Reading a minibinder interface, substitution by substitution

A phenylalanine on a strand is the bulkiest hydrophobic residue in this site on the molybdopterin synthase sulfur carrier subunit from Actinomycetota. Small greasy side chains, arginines and loop backbone make up much of the rest, facing the second and third helices of a 74-residue minibinder.

Target sequence: MPSVTVRIPAVLAQVGDGRTAIPVEAGTVGGALEALFAVLPQLRVHVFDESGGIRPHVALFHEGRTVRGVAGLAGPVAHGDVVTVLQAVSGG

Starting binder: HEEEEEEEEDEEEEEEAEEAGDIKEEIPNLEDSIEMAEEILEKKGGKMNRSDLRYLRKFLRKLKRQLRRYRRRA

Predicted structure:
Amino acid sequence: MPSVTVRIPAVLAQVGDGRTAIPVEAGTVGGALEALFAVLPQLRVHVFDESGGIRPHVALFHEGRTVRGVAGLAGPVAHGDVVTVLQAVSGG
Amino acid sequence: HEEEEEEEEDEEEEEEAEEAGDIKEEIPNLEDSIEMAEEILEKKGGKMNRSDLRYLRKFLRKLKRQLRRYRRRA
């Protein structure tokens, strides 16, 4: 399994274990996020809505590529890749 | 005082209710997201296709606009 780093901003890190860079092992972008959620399940609701779509105030990047929809999440990852979670303020 | 010209545009566009959330928690989150977005631009910007680059820049502008608004209220 490729080793991938998932980077998250401060509030999500605080919900988790305090780290903003979390190494996981996965073969796809979605797999990397699922591996993260397997150990830190509270993070899932901050990234995905109830329908499994990426929340509108969240942007996901795999290296320099946006991650959009099922096709983006199915995208393969390589060892040493970074998946970045960016979070704007929602209307809340 | 060396703010960019975008300040006036942000004020006119952000008249919606934005009372949700804790300002103290939102500022660090916005700062981290901005830093990470700028790192992507710096390290990958020359390799990004046009669509991804446009999206990242638009999202970064949104983050910066929100951060400026929250800092003014802090």

All structures and binding changes here come from computer modelling, not measurement. Each candidate is built from the incumbent, the best design so far, and compared with it. Substituted residues always belong to the binder, and the partners they touch belong to the target.

Q: Leu30, on the second helix, touches Val89, and Met48, in the following loop, touches Gly64. Are L30I and M48S a predicted gain or loss for binding?

A: Seemingly a loss, so the incumbent stays. Ile30 still meets Val89 and Ser48 hydrogen-bonds to Gly64's backbone, but binder Asn29 loses its contact with Pro9 and its bonds to Val11 and Gln87. Either substitution could be responsible.

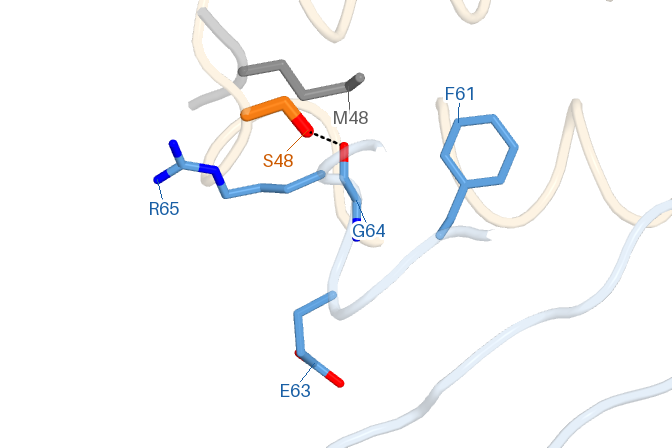
M48S near target Phe61, Glu63, Gly64 and Arg65, with the old side chain gray, the new one orange and target residues blue. These views use one predicted model apiece and draw its polar contacts as dashes; the text goes by what most predictions agree on, which may be fewer bonds.

Q: Glu15, on the first helix, has no lasting partner. Ser33, on the second, touches Leu86 and hydrogen-bonds to Gln87's backbone. Up, down or flat: predicted binding after E15A and S33N?

A: Up, and both are carried forward. Asn33 keeps the backbone bond and nestles against Pro9 and Gln87, while binder Phe59 also reaches Gln87. The longer polar side chain plausibly fits better, though it is not tested alone. Binder Asn29 sheds the same contacts as before, so those seem dispensable.

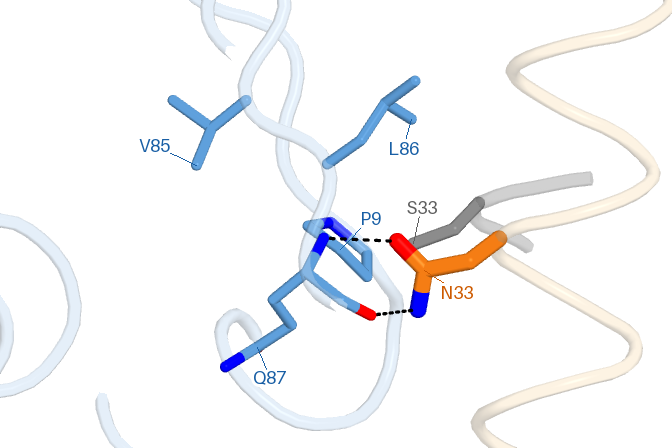
S33N near target Pro9, Val85, Leu86 and Gln87.

Q: Glu14, on the first helix, has no regular partner, while Tyr55, on the third, lies against Ala59, Phe61, Thr66 and Arg68. Is predicted binding lost with E14A and Y55D?

A: No, it is about preserved, and the incumbent stays. Asp55 touches Thr66 and forms a salt bridge with Arg68, while binder Asp52 loses its bridge to Arg65. The new charge pair may offset the losses.

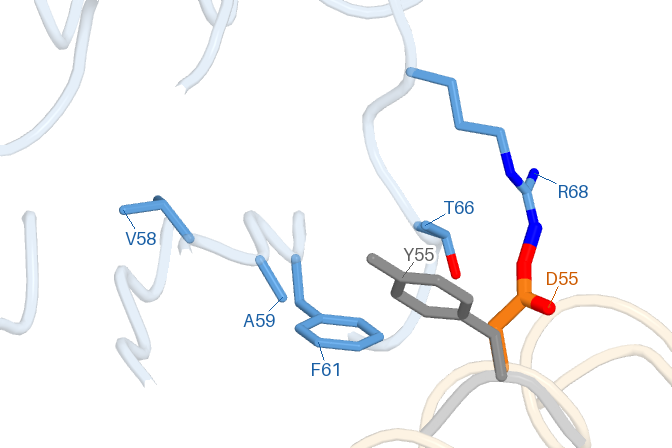
Y55D near target Val58, Ala59, Phe61, Thr66 and Arg68.

Q: Asn29 touches Val11, and Leu30 touches Val89. Would you expect a gain or a loss from N29D and L30F?

A: A large predicted loss, and neither is kept. Both retain their partners, and Asp29 adds a bond to Val11's backbone. However, binder Glu26 and Gln66 stop resting against Val89, and binder Phe59 leaves His57. The bulky ring may disturb the fit around Val89, although the new charge could also contribute.

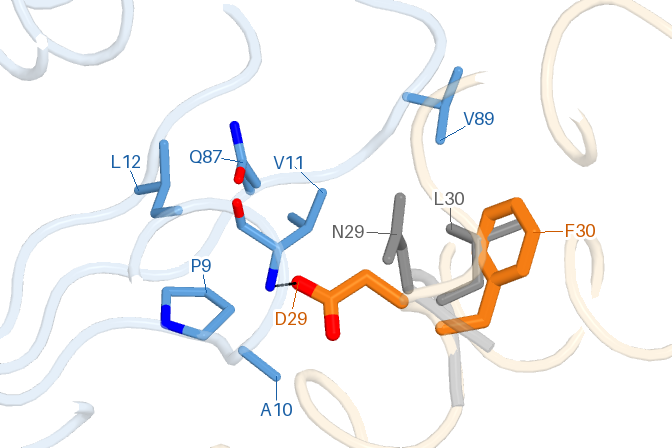
N29D and L30F near target Pro9, Ala10, Val11, Gln87 and Val89.

Q: Phe59, on the third helix, sits among His57, Ala59, Leu86, Gln87 and Ala88. Does F59Y send modelled binding up, down or nowhere?

A: Down, so Phe59 stays. Tyr59 hydrogen-bonds to Gln87's backbone but gives up His57, Ala59 and Ala88, and binder Gln66 loses its bond to Val89. Accommodating the hydroxyl probably pulls the ring out of a snug, largely nonpolar seat.

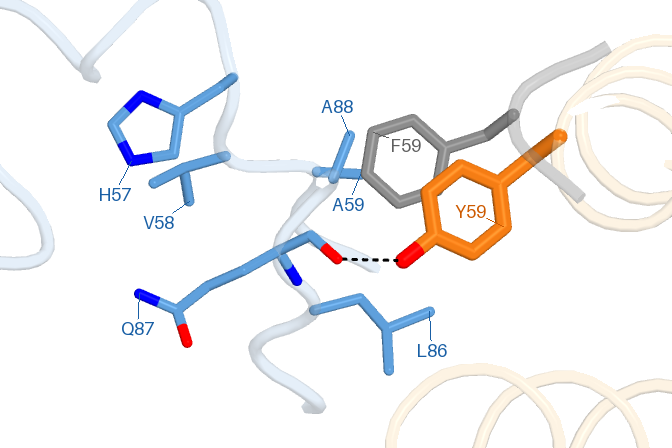
F59Y near target His57, Ala59, Leu86, Gln87 and Ala88.

Q: Asn33 touches Pro9 and Gln87 and bonds to the latter's backbone. Lys62, on the third helix, rests on Ala88. Is binding expected to suffer with N33V and K62Q?

A: Yes, predicted binding declines, and both are dropped. Val33 touches Pro9 and Leu86, but its side chain cannot hydrogen-bond, and Gln62 finds no lasting partner. Binder Phe59 also loses His57 and Gln87. Both substitutions remove something, so either may matter.

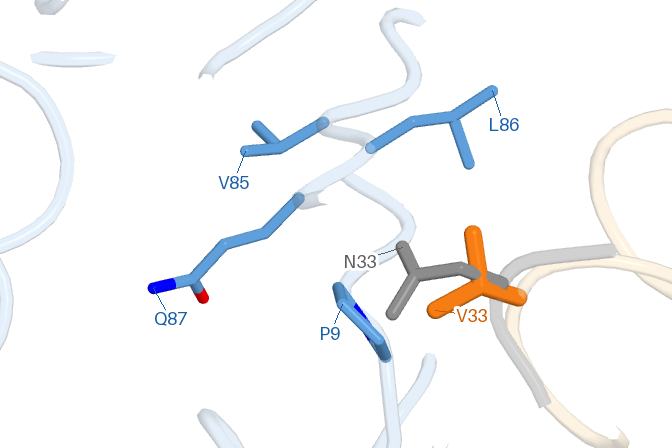
N33V near target Pro9, Val85, Leu86 and Gln87.

Q: Lys62 touches Ala88, and Tyr70, near the third helix's end, touches Val89. Are K62V and Y70L a computed gain or loss?

A: Apparently a loss, and the incumbent stays. Neither replacement holds onto the target, and binder Glu26 and Leu30 slip off Val89 too. The shorter side chains probably cannot reach this loop.

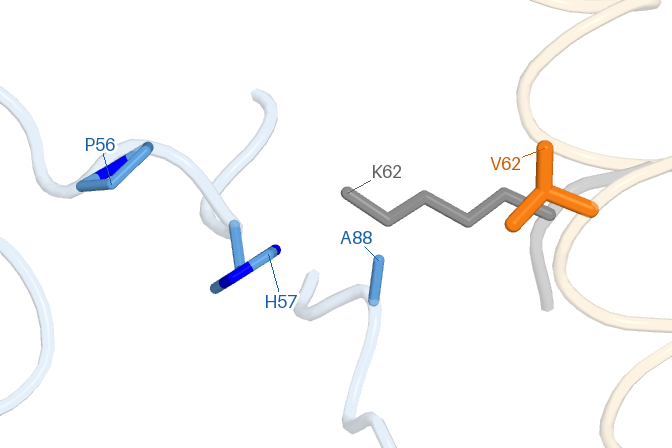
K62V near target Pro56, His57 and Ala88.

Q: Tyr55 meets Ala59, Phe61, Thr66 and Arg68, and Lys62 meets Ala88. Up, down or flat: predicted binding after Y55P and K62L?

A: Flat, so neither is adopted. Pro55 keeps only Thr66, and binder Asp52 loses its hold on that residue. Leu62 maintains the Ala88 contact, suggesting that this position needs hydrocarbon reach more than charge. Proline usually strains a helix, and the contacts do not explain its tolerance.

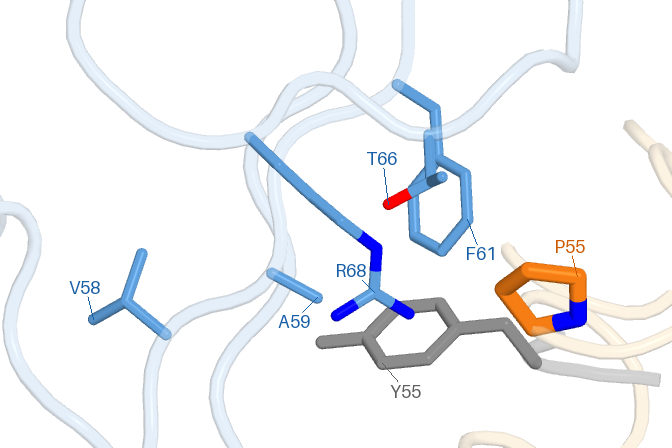
Y55P near target Val58, Ala59, Phe61, Thr66 and Arg68.

Q: On the second helix, Asp32 bonds to Ala10's backbone, while Lys44 touches Gly64 and forms a salt bridge with Glu63. Is modelled binding lost with D32V and K44N?

A: No, it holds about level, and the incumbent stays. Val32 touches Pro9, and Asn44 keeps only Gly64. The lost polar links may be worth little, since water competes for them, or the new nonpolar contact may compensate.

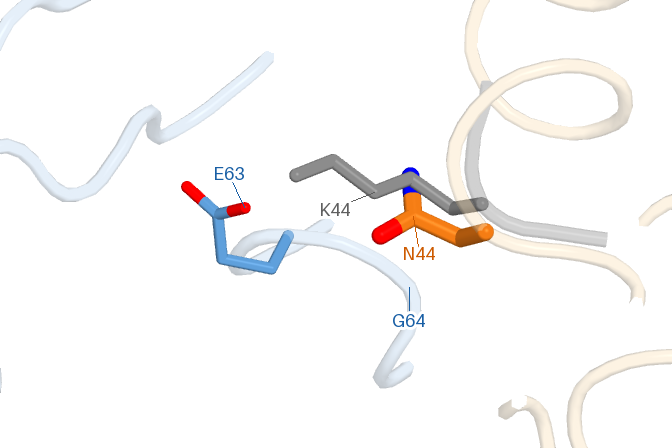
K44N near target Glu63 and Gly64.

Q: Asn29 touches Val11. Is N29S a predicted gain or loss?

A: Seemingly neither; it is a wash, and Asn29 stays. Ser29 touches Val11 too, so the smaller side chain appears to do the same job.

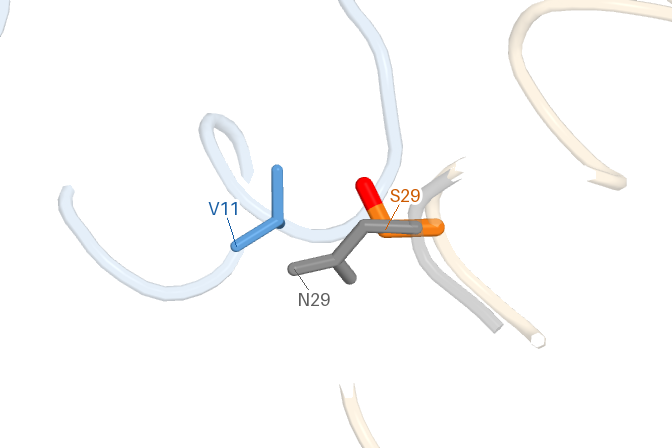
N29S beside target Val11.

Q: Asn33 touches Pro9 and bonds to Gln87's backbone, and Tyr70 leans on Val89. Which way does computed binding go with N33L and Y70W?

A: Down, and both are discarded. Like valine, Leu33 touches Pro9 and Leu86 without the backbone bond. Trp70 loses Val89, so size alone does not secure that contact, and binder Phe59 leaves His57 and Ala59. Position 33 seems to prefer a polar group, though both hydrophobic replacements come with another substitution.

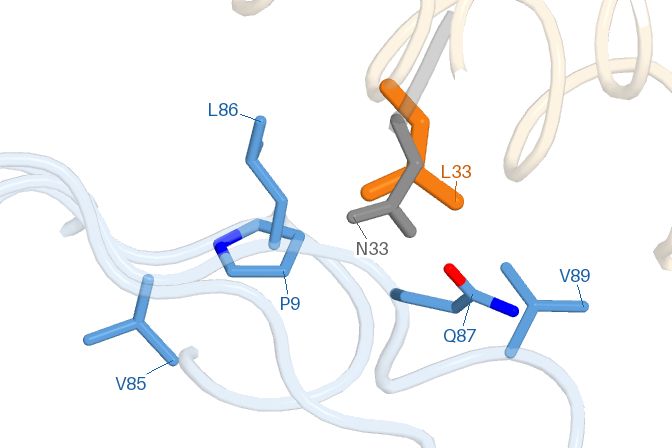
N33L near target Pro9, Leu86, Gln87 and Val89.

Q: Gln66, on the third helix, touches Val89 and bonds to its backbone. Is predicted binding lost with Q66M?

A: No, it is roughly preserved, and Gln66 stays. Met66 moves to Ala88, which binder Phe59 and Lys62 vacate. Binder Leu30 leaves Val89, while binder Glu26 gains hydrogen bonds to target Ser90. These exchanges seem to cancel.

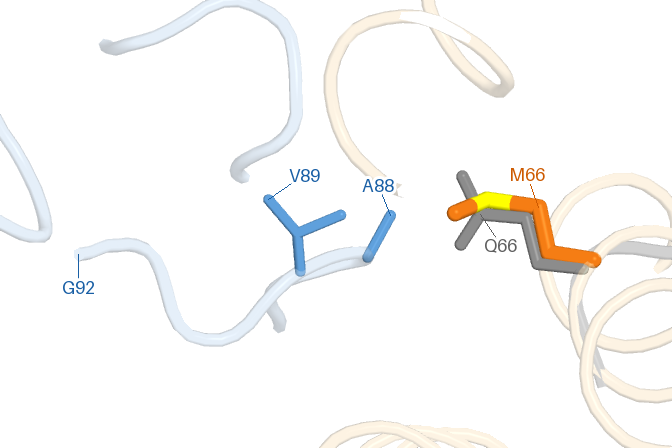
Q66M near target Ala88, Val89 and Gly92.

Q: Glu26, on the second helix, touches Val89, while Arg69, on the third, has no consistent partner. Would you call E26N and R69Y a gain or a loss?

A: A predicted gain, and both join the incumbent. Asn26 still touches Val89, Tyr69 has no consistent partner either, and binder Asp52 loses its bridge to Arg65. The contacts do not explain the improvement.

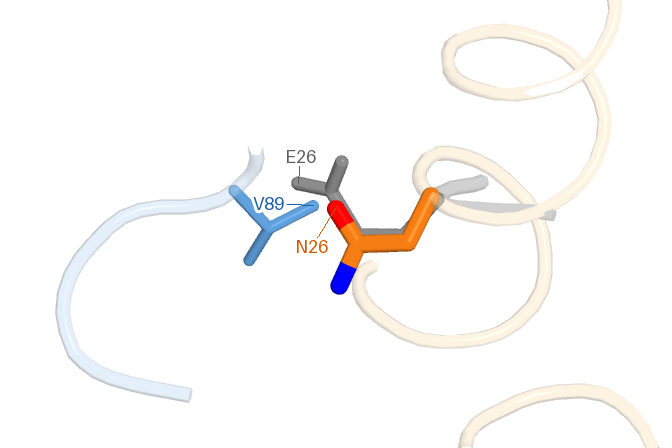
E26N beside target Val89.

Q: Lys44 pairs with Glu63 and touches Gly64, while Gln66 touches Val89 and bonds to its backbone. Up, down or flat: modelled binding after K44Y and Q66D?

A: Down, leaving the incumbent in place. Tyr44 keeps both partners but trades the salt bridge for a hydrogen bond. Asp66 only grazes Val89, and binder Lys62 leaves Ala88. A short, charged side chain may suit this nonpolar loop poorly, though the tyrosine could share the blame.

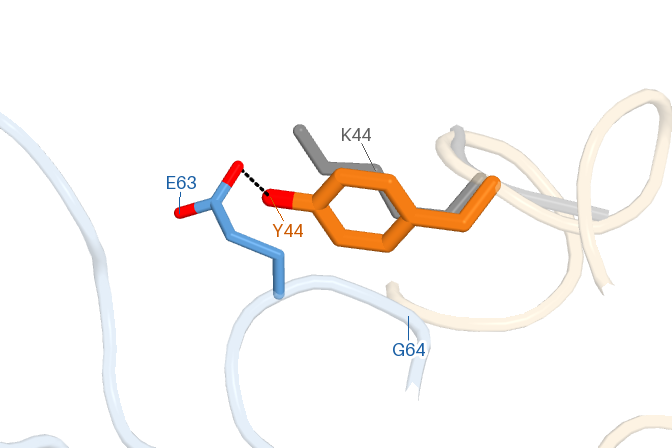
K44Y near target Glu63 and Gly64.

Q: Lys44 meets Glu63 and Gly64, and Leu56, on the third helix, touches Phe61. Is binding expected to fall with K44Y and L56F?

A: Yes, the prediction is a decline, and neither is kept. Tyr44 again hydrogen-bonds to Glu63, and Phe56 still touches Phe61. Binder Asp52 regains Arg65 but loses Thr66's backbone, and binder Tyr55 leaves Ala59. Since Asn44 is tolerated without a salt bridge, added bulk at either position is a likelier cause than lost charge.

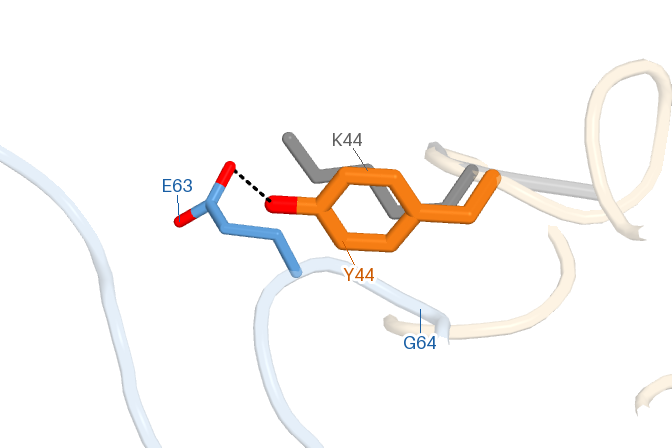
K44Y beside target Glu63 and Gly64.

Q: Asn29 touches Val11 in an incumbent now carrying Asn26 and Tyr69. Is N29S a computed gain or loss here?

A: Seemingly a gain, and Ser29 is carried forward. It still touches Val11, and binder Asp52, some distance away, recovers its bridge to Arg65. The same substitution is neutral earlier, so the benefit may depend on its surroundings; the local contacts do not explain it.

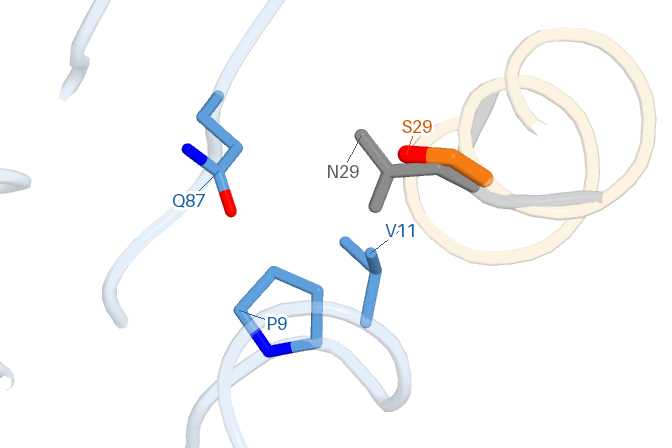
N29S near target Pro9, Val11 and Gln87.

Q: Gly21, in the first loop, has no regular partner, and Tyr55 now touches Thr66 and Arg68. Up, down or flat: predicted binding after G21A and Y55D?

A: Flat, and the incumbent stays. Ala21 remains uninvolved, while Asp55 keeps Thr66 and forms a bridge with Arg68. Binder Ser51 also bonds to Arg68, and binder Asp52 switches there from Arg65. The polar network seems rearranged without net benefit.

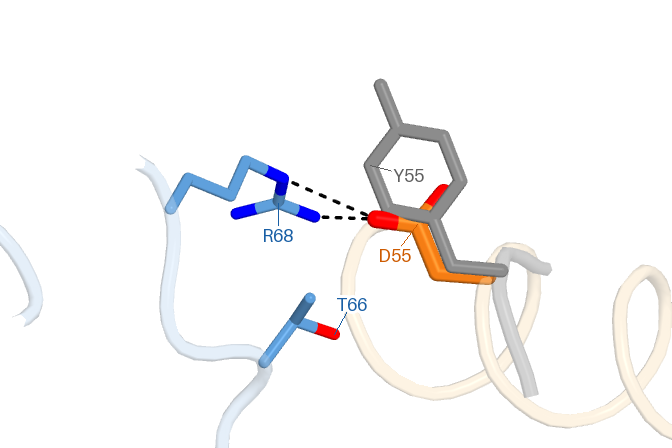
Y55D near target Thr66 and Arg68.

Q: Leu30 touches Val89, and Ile40, also on the second helix, touches Phe61 and Thr84. Is modelled binding lost with L30S and I40V?

A: Yes, predicted binding drops sharply, and neither is kept. Ser30 scarcely reaches Val89, and Val40 retains Thr84 but loses Phe61. Both probably leave hydrophobic surface uncovered, though their shares cannot be separated.

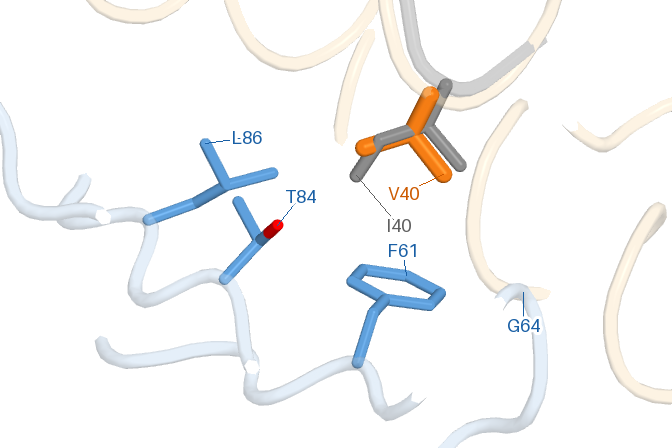
I40V near target Phe61, Gly64, Thr84 and Leu86.

The best design overall carries E15A, E26N, N29S, S33N and R69Y. Its interface is confidently modelled, and its predicted binding is far better than the start's.

Final binder: HEEEEEEEEDEEEEAEAEEAGDIKENIPSLEDNIEMAEEILEKKGGKMNRSDLRYLRKFLRKLKRQLRYYRRRA

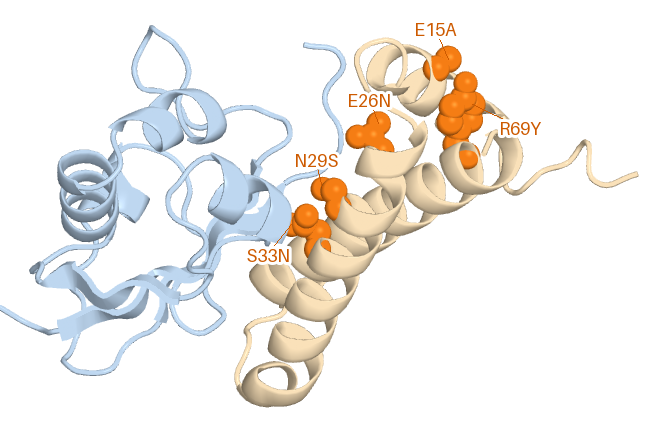
The final complex, with the target pale blue, the binder pale orange and side chains that differ from the start as orange spheres.

For this target, the predictions favor well-fitted hydrophobic side chains: binder Phe59 against target Leu86 and Ala88, binder Ile40 and Leu56 against target Phe61, and binder Leu30 and Tyr70 against target Val89. They also favor a polar residue at binder position 33, with asparagine bonding to target Gln87's backbone, a small serine at 29, and enough reach at 62 to meet target Ala88. Binder Met36, against target Pro9 and Leu86, and Glu39, paired with target Arg7, are never varied, so their importance is untested.

Binder positions 32 and 55 appear forgiving, and position 66 accepts glutamine or methionine. The predictions argue against tyrosine at 59 and, less certainly because the substitutions come in pairs, against replacing Leu30 or Tyr70, shortening Ile40, making 33 hydrophobic, adding bulk at 44 or 56, or placing aspartate at 66. A new hydrogen bond does not appear to repay the loss of a close fit.